The target is an IS66 Orf2 family protein from an uncultured bacterium.

Target sequence: MFINESEIESIYLYKEAIDFRNGINGLSIFVERELEKNLFSRSLFVFINRNKSKLKVLYWDDNGFCLWQKRLEKSKYSWPIHMSSDKTIALTIQQFKWMLEGFNLRYWKPHEVLKYEKII

Starting nanobody, numbered sequentially: QVQLVESGGGLVQAGGSLRLSCAASRSTSDISAFGWYRQAPGKQRELVADIKNDGRIKYADSVKGRFTIARDNAKNTAYLQMNSLKPEDTAVYYCNAFDKSDGTRVLWGQGTQVTVSS

A model of the two together, with the target as the first chain:
Amino acid sequence: MFINESEIESIYLYKEAIDFRNGINGLSIFVERELEKNLFSRSLFVFINRNKSKLKVLYWDDNGFCLWQKRLEKSKYSWPIHMSSDKTIALTIQQFKWMLEGFNLRYWKPHEVLKYEKII
Amino acid sequence: QVQLVESGGGLVQAGGSLRLSCAASRSTSDISAFGWYRQAPGKQRELVADIKNDGRIKYADSVKGRFTIARDNAKNTAYLQMNSLKPEDTAVYYCNAFDKSDGTRVLWGQGTQVTVSS
């Protein structure tokens, strides 16, 4: 994926599965009409297939739409659907990198209730 | 496999009316949104109207007050009533739908020609 990380505004992950026969045209229409997000921002729009073995990233690259796809060959993505009640989940760049490596983001969330618990 | 079948296009004089229909081919489809796009020769495809399954509706500014979108959820069918037609409404009109029955799929119809003569 040819992207300067410092230029990324937002990373939006769609919670539900999509049919991966959707290409750039289908996904861009879906982002605009259903997610109601700015397609031409420096944002990444991340989608998952039904069996969670493949993800797609739709993004705008100054003069065109790019569609990047990754398949895990022996495992499945841990899709973090419980991190938000909205249709999309906003990720940090670090969370996105961990998810791409197959980590379950649920286990990497800081414990908010006990902020003075860990005196190290 | 779900297909969208459009009908209702044709030739009409300015000031006239047409009603477009778009039916999903399977009765068990879960369509979250229908949309109508149009494309005139040499122009980019534009969204004309959008209706969601919760009843939210959007129109392009160029058609507000003249076009009405509706849907019949029992028939998985969308309608576009086009009134007070103008020559600039001449285009191929495409139905679009989001089918969520088996993961979200974005579907397109084949298009129907609408020609408005002066």
């Amino acid at each position: 994926m040819f992207i300067n990380e410092s230029e990324i505004e937002s990373i939006y992950l769609y919670k539900e599965a999509i049919d991966f026969r959707n290409g750039i045209n289908g996904l861009s229409i879906f982002v605009e009409r259903e997610l109601e997000k700015n397609l031409f921002s420096r944002s990444l729009f991340v989608f998952i297939n039904r069996n969670k073995s493949k993800l797609k990233v739709l993004y705008w690259d100054d003069n065109g739409f790019c569609l990047w796809q990754k398949r895990l060959e022996k495992s499945k993505y841990s899709w973090p659907i419980h991190m938000s009640s909205d249709k999309t989940i906003a990720l940090t760049i670090q969370q996105f990198k961990w998810m791409l490596e197959g980590f379950n983001l649920r286990y990497w969330k800081p414990h908010e209730v006990l902020k003075y618990e860990k005196i190290i | 496999q779900v297909q969208l079948v459009e009908s209702g296009g044709g030739l009409v004089q300015a000031g006239g009316s047409l009603r477009l229909s778009c039916a999903a081919s399977r009765s068990t489809s879960d369509i979250s949104a229908f949309g109508w796009y149009r494309q005139a020769p040499g122009k980019q495809r534009e969204l004309v109207a959008d209706i969601k399954n919760d009843g939210r509706i959007k129109y392009a500014d160029s058609v507000k007050g003249r076009f009405t979108i509706a849907r019949d959820n029992a028939k998985n069918t969308a309608y576009l009533q086009m009134n007070s037609l103008k020559p600039e409404d001449t285009a191929v009109y495409y139905c679009n739908a989001f089918d969520k029955s088996d993961g979200t799929r974005v579907l397109w119809g084949q298009g129907t020609q609408v020609t408005v003569s002066s």

Every structure and binding effect described here is a computed prediction, not a measurement.

Problem: The template, meaning the best binder so far, is the starting nanobody. Its Asp50 (CDR2) forms a salt bridge with target Arg33, and its Arg105 (CDR3) lies against target Asp19 and the like-charged Arg21. Does D50Q+R105Q weaken or strengthen the predicted grip?

Solution: It weakens it, and the mutant has no reliable modelled pose. Both mutations remove a charge, and this pair alone cannot show which matters.

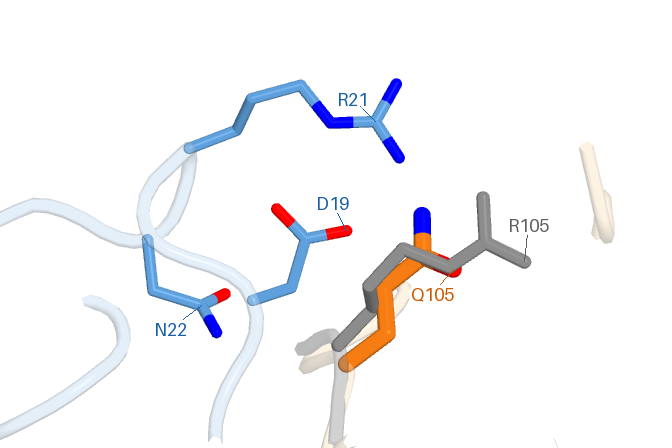
R105Q near target Asp19, Arg21 and Asn22, with the old side chain gray, the new one orange and target residues blue. Dashes in these pictures mark polar contacts in a single prediction; some don't hold up in repeat predictions, and the text doesn't count them.

Problem: Binder Ser32 (CDR1) only grazes target Glu34. Is S32R bad news for predicted binding?

Solution: Yes. The arginine gains a salt bridge to target Glu34 and a hydrogen bond to Tyr14, but approaches the positive Lys87. CDR3 also loses its bonds to target Glu16 and Ala17, so the long side chain may disturb more than it adds.

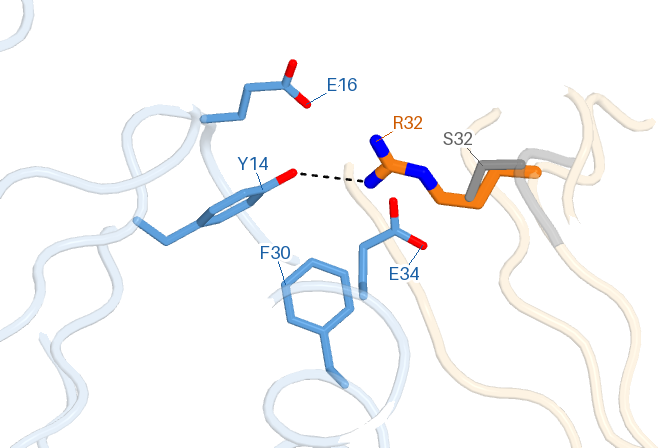
S32R with target Tyr14, Glu16, Phe30 and Glu34.

Problem: How would D50E, lengthening the binder's salt-bridge partner for target Arg33, change predicted engagement?

Solution: It leaves engagement about unchanged. Glutamate keeps the bridge but nears the negative target Glu34, and neighboring bonds rearrange. Keeping the charge appears to matter more than length.

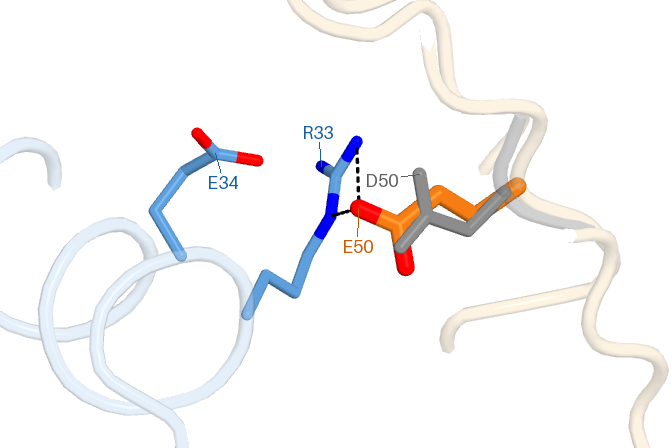
D50E with target Arg33 and Glu34.

Problem: Binder Arg105 sits beside target Asp19 and Arg21. Is R105N predicted to be deleterious?

Solution: No, it is neutral. Asparagine still touches target Asp19, and losing the contact with Arg21 may offset the relief from its repulsion.

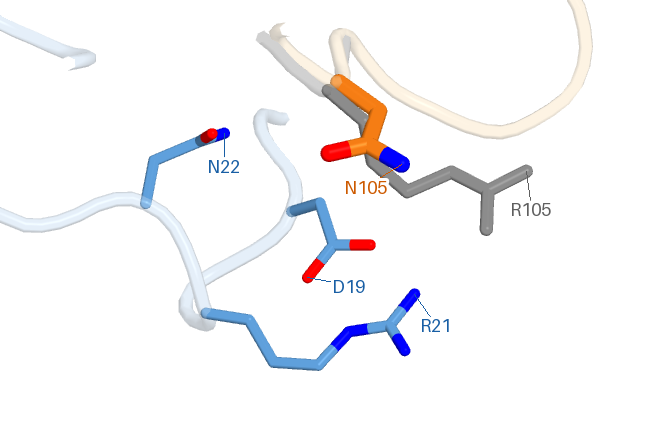
R105N with target Asp19, Arg21 and Asn22.

Problem: Would R105Q alone, at the same site by target Asp19 and Arg21, give a better predicted binder?

Solution: No, an equivalent one. Glutamine also keeps the contact with target Asp19. Its neutrality points to D50Q as the likely liability in the earlier pair.

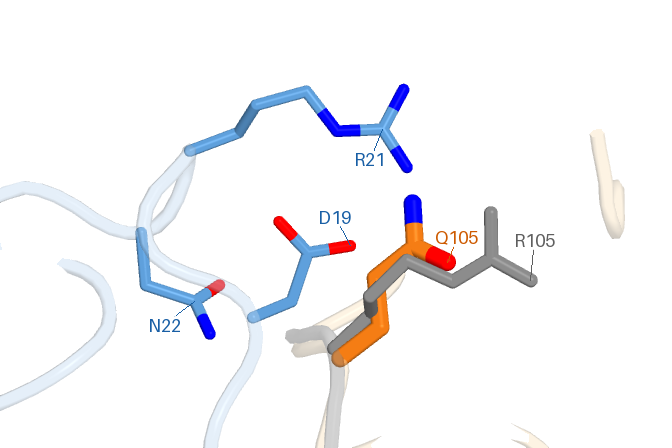
R105Q with target Asp19, Arg21 and Asn22.

Problem: Binder Gly35 (CDR1) hardly reaches target Arg33, while binder Asp102 (CDR3) forms a salt bridge with target Arg50. With G35V+D102Y, is modelled binding tightened or loosened?

Solution: Loosened. Valine meets target Arg33, which loses its hydrogen bonds to binder Phe34 and Asn96. Tyrosine holds target Arg50 only through a backbone hydrogen bond. Crowding around Arg33 is a plausible cause, but neither mutation is isolated.

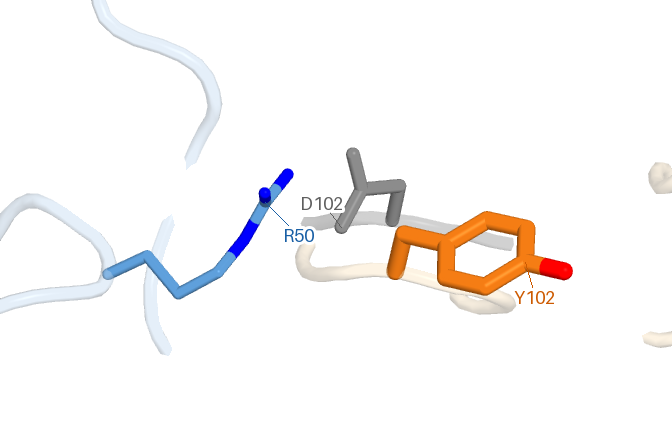
D102Y with target Arg50.

Problem: Binder Phe34 (CDR1) hydrogen-bonds to target Arg33 through its backbone. Does F34Y weaken or strengthen the predicted grip?

Solution: Neither; the grip is essentially unchanged. Tyrosine keeps both the backbone bond and an aromatic ring, and its hydroxyl finds no target partner.

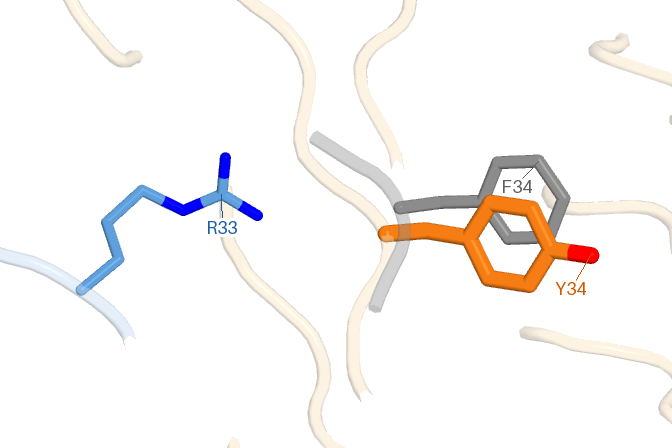
F34Y with target Arg33.

Problem: Binder Asp50 pairs with target Arg33. Is D50A bad news for predicted binding?

Solution: Yes. Alanine scarcely reaches target Arg33, which also loses contact with binder Phe34 and Leu47. The acid seems to hold this arginine in place for its other partners.

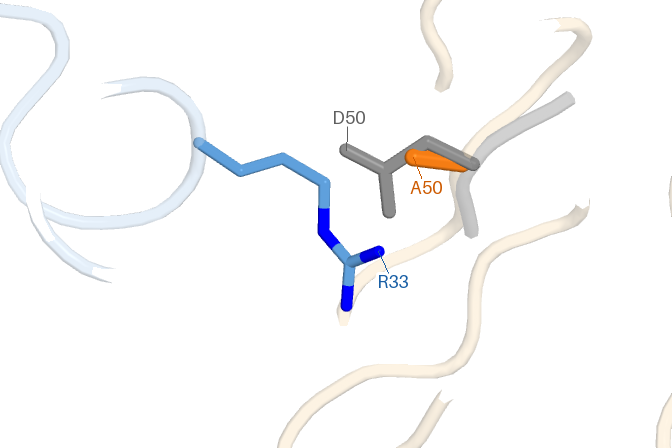
D50A with target Arg33.

Problem: How would S32E, where the binder's serine brushes target Glu34, change predicted engagement?

Solution: It weakens engagement greatly, leaving no trustworthy pose. Repulsion from target Glu34 is plausible, and since arginine also fares poorly, the site may disfavor long charged side chains generally.

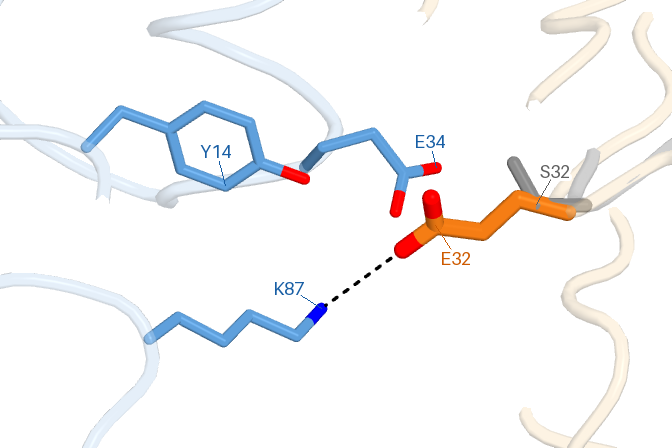
S32E with target Tyr14, Glu34 and Lys87.

Problem: Binder Thr104 (CDR3) rests against target Ile18 and Phe30, with backbone hydrogen bonds to Ala17, Asp19 and Asn22. Binder Asp50 bridges to target Arg33. Is D50M+T104S predicted to be deleterious?

Solution: Yes, severely, and no dependable pose emerges. Losing the acid fits the earlier results, although the serine's share cannot be separated.

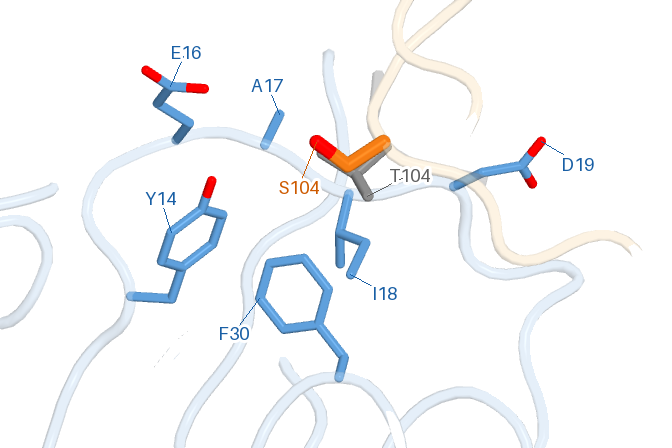
T104S with target Tyr14, Glu16, Ala17, Ile18, Asp19 and Phe30.

Problem: Binder Phe98 (CDR3) lies across the target helix at Ile29, Phe30, Arg33 and Glu34, and binder Asp50 pairs with that same Arg33. Would D50T+F98L give a better predicted binder?

Solution: No, a far worse one, without a convincing pose. Threonine cannot form the salt bridge, which may be explanation enough; leucine's own effect remains unknown.

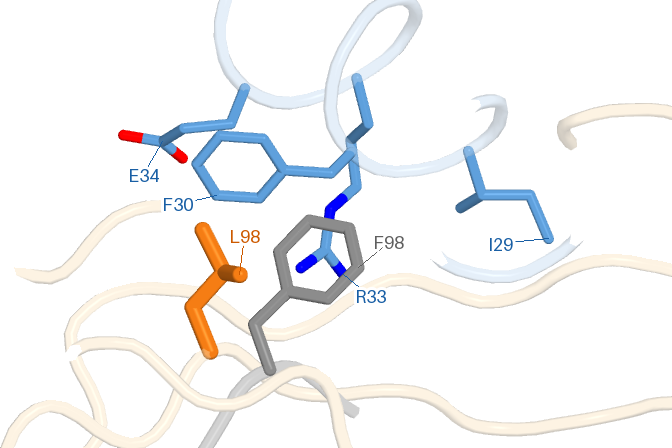
F98L with target Ile29, Phe30, Arg33 and Glu34.

Problem: Binder Phe34 contacts target Arg33 through its backbone. With F34L, is modelled binding tightened or loosened?

Solution: Greatly loosened, with no credible pose. The contacts do not explain this. Since tyrosine is tolerated, an aromatic ring may support the nanobody's own shape here.

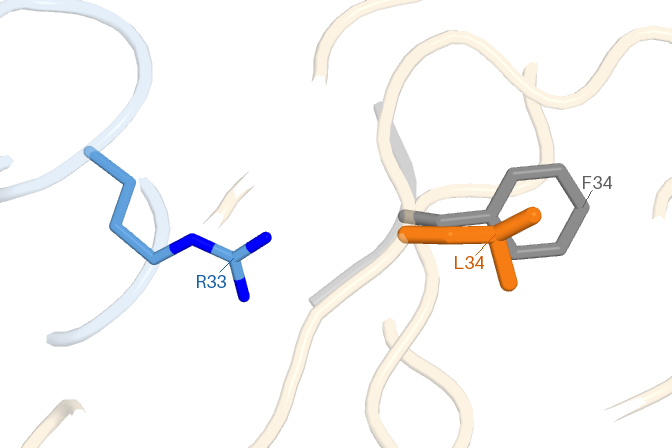
F34L with target Arg33.

Problem: Binder Thr104 bonds to the target loop at Ala17 and Asp19, while binder Arg105 touches target Asp19 and Arg21. Does T104N+R105S weaken or strengthen the predicted grip?

Solution: Neither. Asparagine loses those two backbone bonds but stays against target Ile18 and Phe30 and hydrogen-bonds to Tyr14. Serine touches target Asp19, and binder Asp102 gains a salt bridge to target Arg21. Gains and losses seem to balance, and the starting nanobody remains the template.

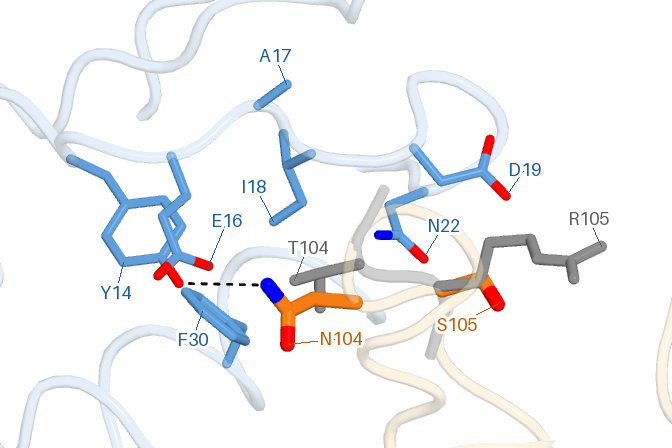
T104N+R105S with target Tyr14, Glu16, Ala17, Ile18, Asp19, Asn22 and Phe30.

Problem: Binder Ala33 (CDR1) makes only slight contact with target Arg33. Is A33I bad news for predicted binding?

Solution: No, it is good news, and this mutant becomes the template. Isoleucine nestles against target Arg33 and Glu34, probably covering their nonpolar stems. Binder Ser32 gains a hydrogen bond to target Glu34 and binder Lys52 a salt bridge to target Glu36, though binder Phe34, Tyr37 and Leu47 lose contacts with Arg33.

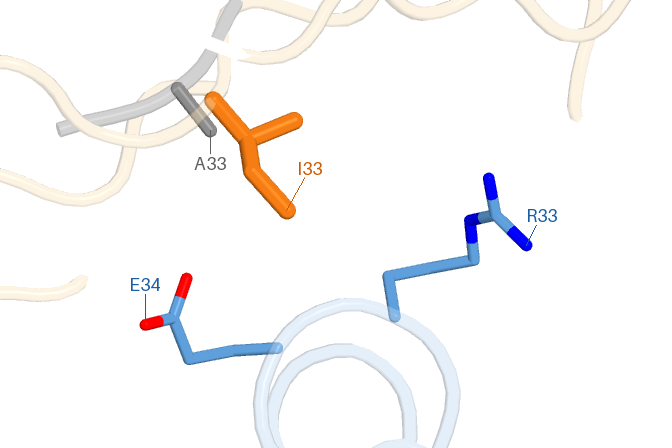
A33I with target Arg33 and Glu34.

Problem: In this template, binder Phe98 touches target Ile29, Phe30 and Glu34. Binder Thr104 hydrogen-bonds to target Tyr14 and Glu16 and sits against Tyr14, Ile18 and Phe30. How would F98I+T104V change predicted engagement?

Solution: It strengthens engagement, and both mutations join the template. Isoleucine touches only target Phe30. Valine gives up the hydroxyl's bonds but keeps the packing and the backbone pairing with target Ala17 and Asp19. Compact nonpolar side chains may suit this hydrophobic patch, though neither mutation can be credited alone.

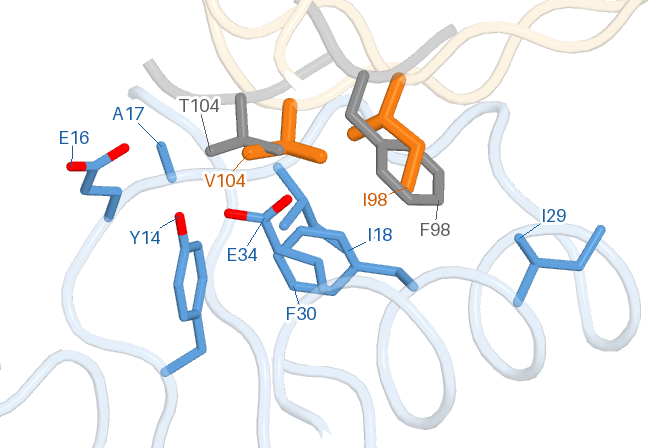
F98I+T104V with target Tyr14, Glu16, Ala17, Ile18, Ile29, Phe30 and Glu34.

Problem: Binder Lys58 (CDR2) now lies against target Arg33, positive beside positive. Is K58F predicted to be deleterious?

Solution: No, it is advantageous and is carried forward. Phenylalanine keeps the contact without the repulsion, and binder Lys52 no longer crowds the arginine's charge either. An aromatic ring may also offer a cation–π interaction.

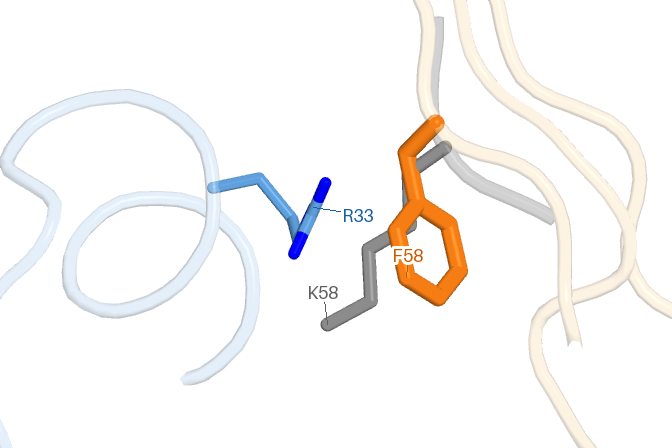
K58F with target Arg33.

Problem: Binder Asp102 holds target Arg50 by a salt bridge and a backbone hydrogen bond. Would D102K give a better predicted binder?

Solution: No, an equivalent one, so the template stands. Lysine makes no lasting target contact, suggesting that this bridge contributes little.

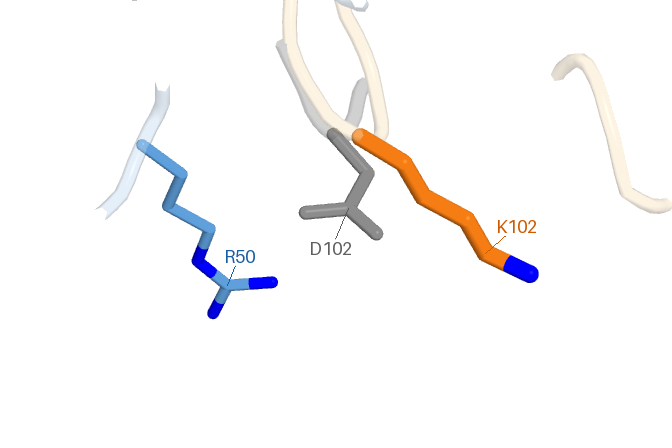
D102K with target Arg50.

Problem: Binder Val104 touches target Tyr14, Ile18 and Phe30. With V104A, is modelled binding tightened or loosened?

Solution: Seemingly neither, and valine stays. Alanine loses target Tyr14 but retains Ile18, Phe30 and the backbone bonds to Ala17, Asp19 and Asn22. A small side chain apparently suffices.

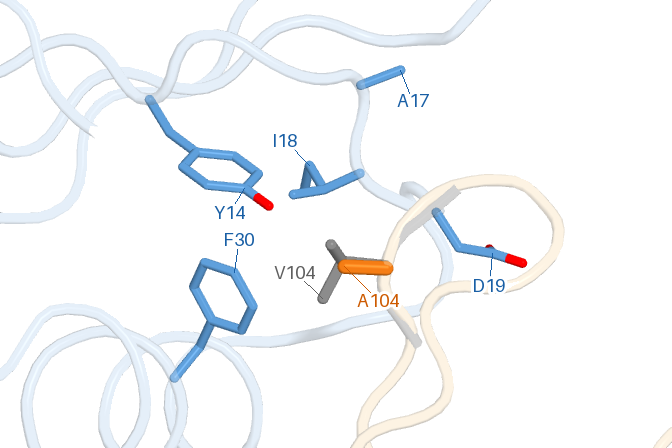
V104A with target Tyr14, Ala17, Ile18, Asp19 and Phe30.

Problem: Binder Ile98 rests against target Phe30. Does I98Y weaken or strengthen the predicted grip?

Solution: It weakens it greatly. Tyrosine reaches target Ile29 and hydrogen-bonds to the backbone of Phe30, but target Glu34 loses its bonds to binder Ser32 and Lys100. The larger, hydroxyl-bearing side chain may shift the loops out of position.

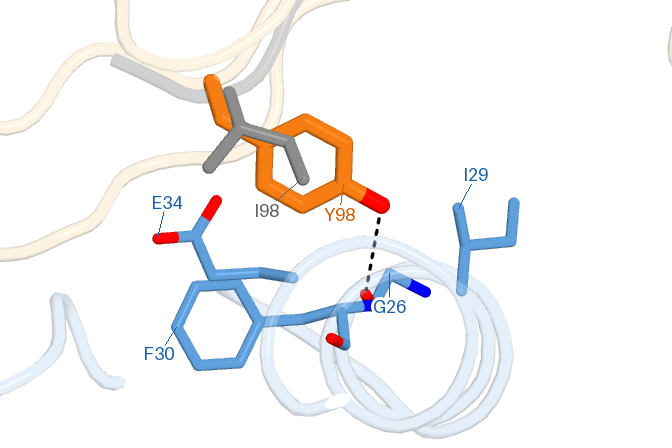
I98Y with target Gly26, Ile29, Phe30 and Glu34.

The best design overall carries A33I+K58F+F98I+T104V. It is predicted to bind far better than the starting nanobody, with a confidently modelled interface.

Final sequence: QVQLVESGGGLVQAGGSLRLSCAASRSTSDISIFGWYRQAPGKQRELVADIKNDGRIFYADSVKGRFTIARDNAKNTAYLQMNSLKPEDTAVYYCNAIDKSDGVRVLWGQGTQVTVSS

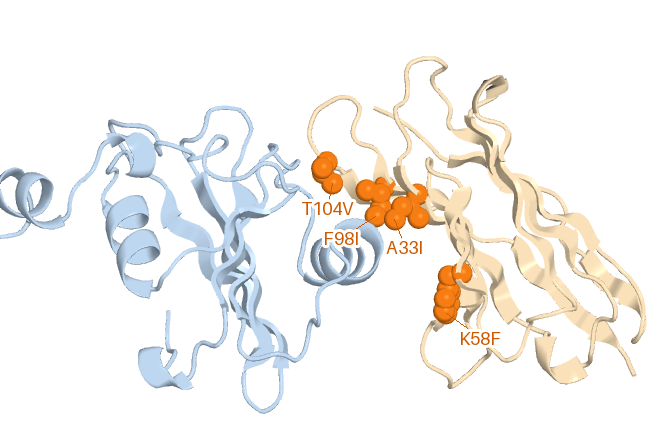
The final complex, with the target pale blue, the binder pale orange and side chains that differ from the start as orange spheres.

The predictions favor a binder built around target Arg33, with an acid at binder position 50 and nonpolar neighbors, Ile33 and Phe58. Target Glu34 takes a hydrogen bond from binder Ser32 and a salt bridge from Lys100, while target Glu36 pairs with binder Lys52 and Arg56.

Over target Phe30 and Ile18, the predictions favor binder Ile98 together with valine or alanine at 104, whose backbone pairs with target Ala17 and Asp19. Binder position 105 tolerates neutral polar side chains, and position 102 need not be acidic.

The changes to avoid, by these predictions, are removing the acid at binder position 50, placing a long charged residue at 32, exchanging the aromatic ring at 34 for leucine, and putting tyrosine at 98.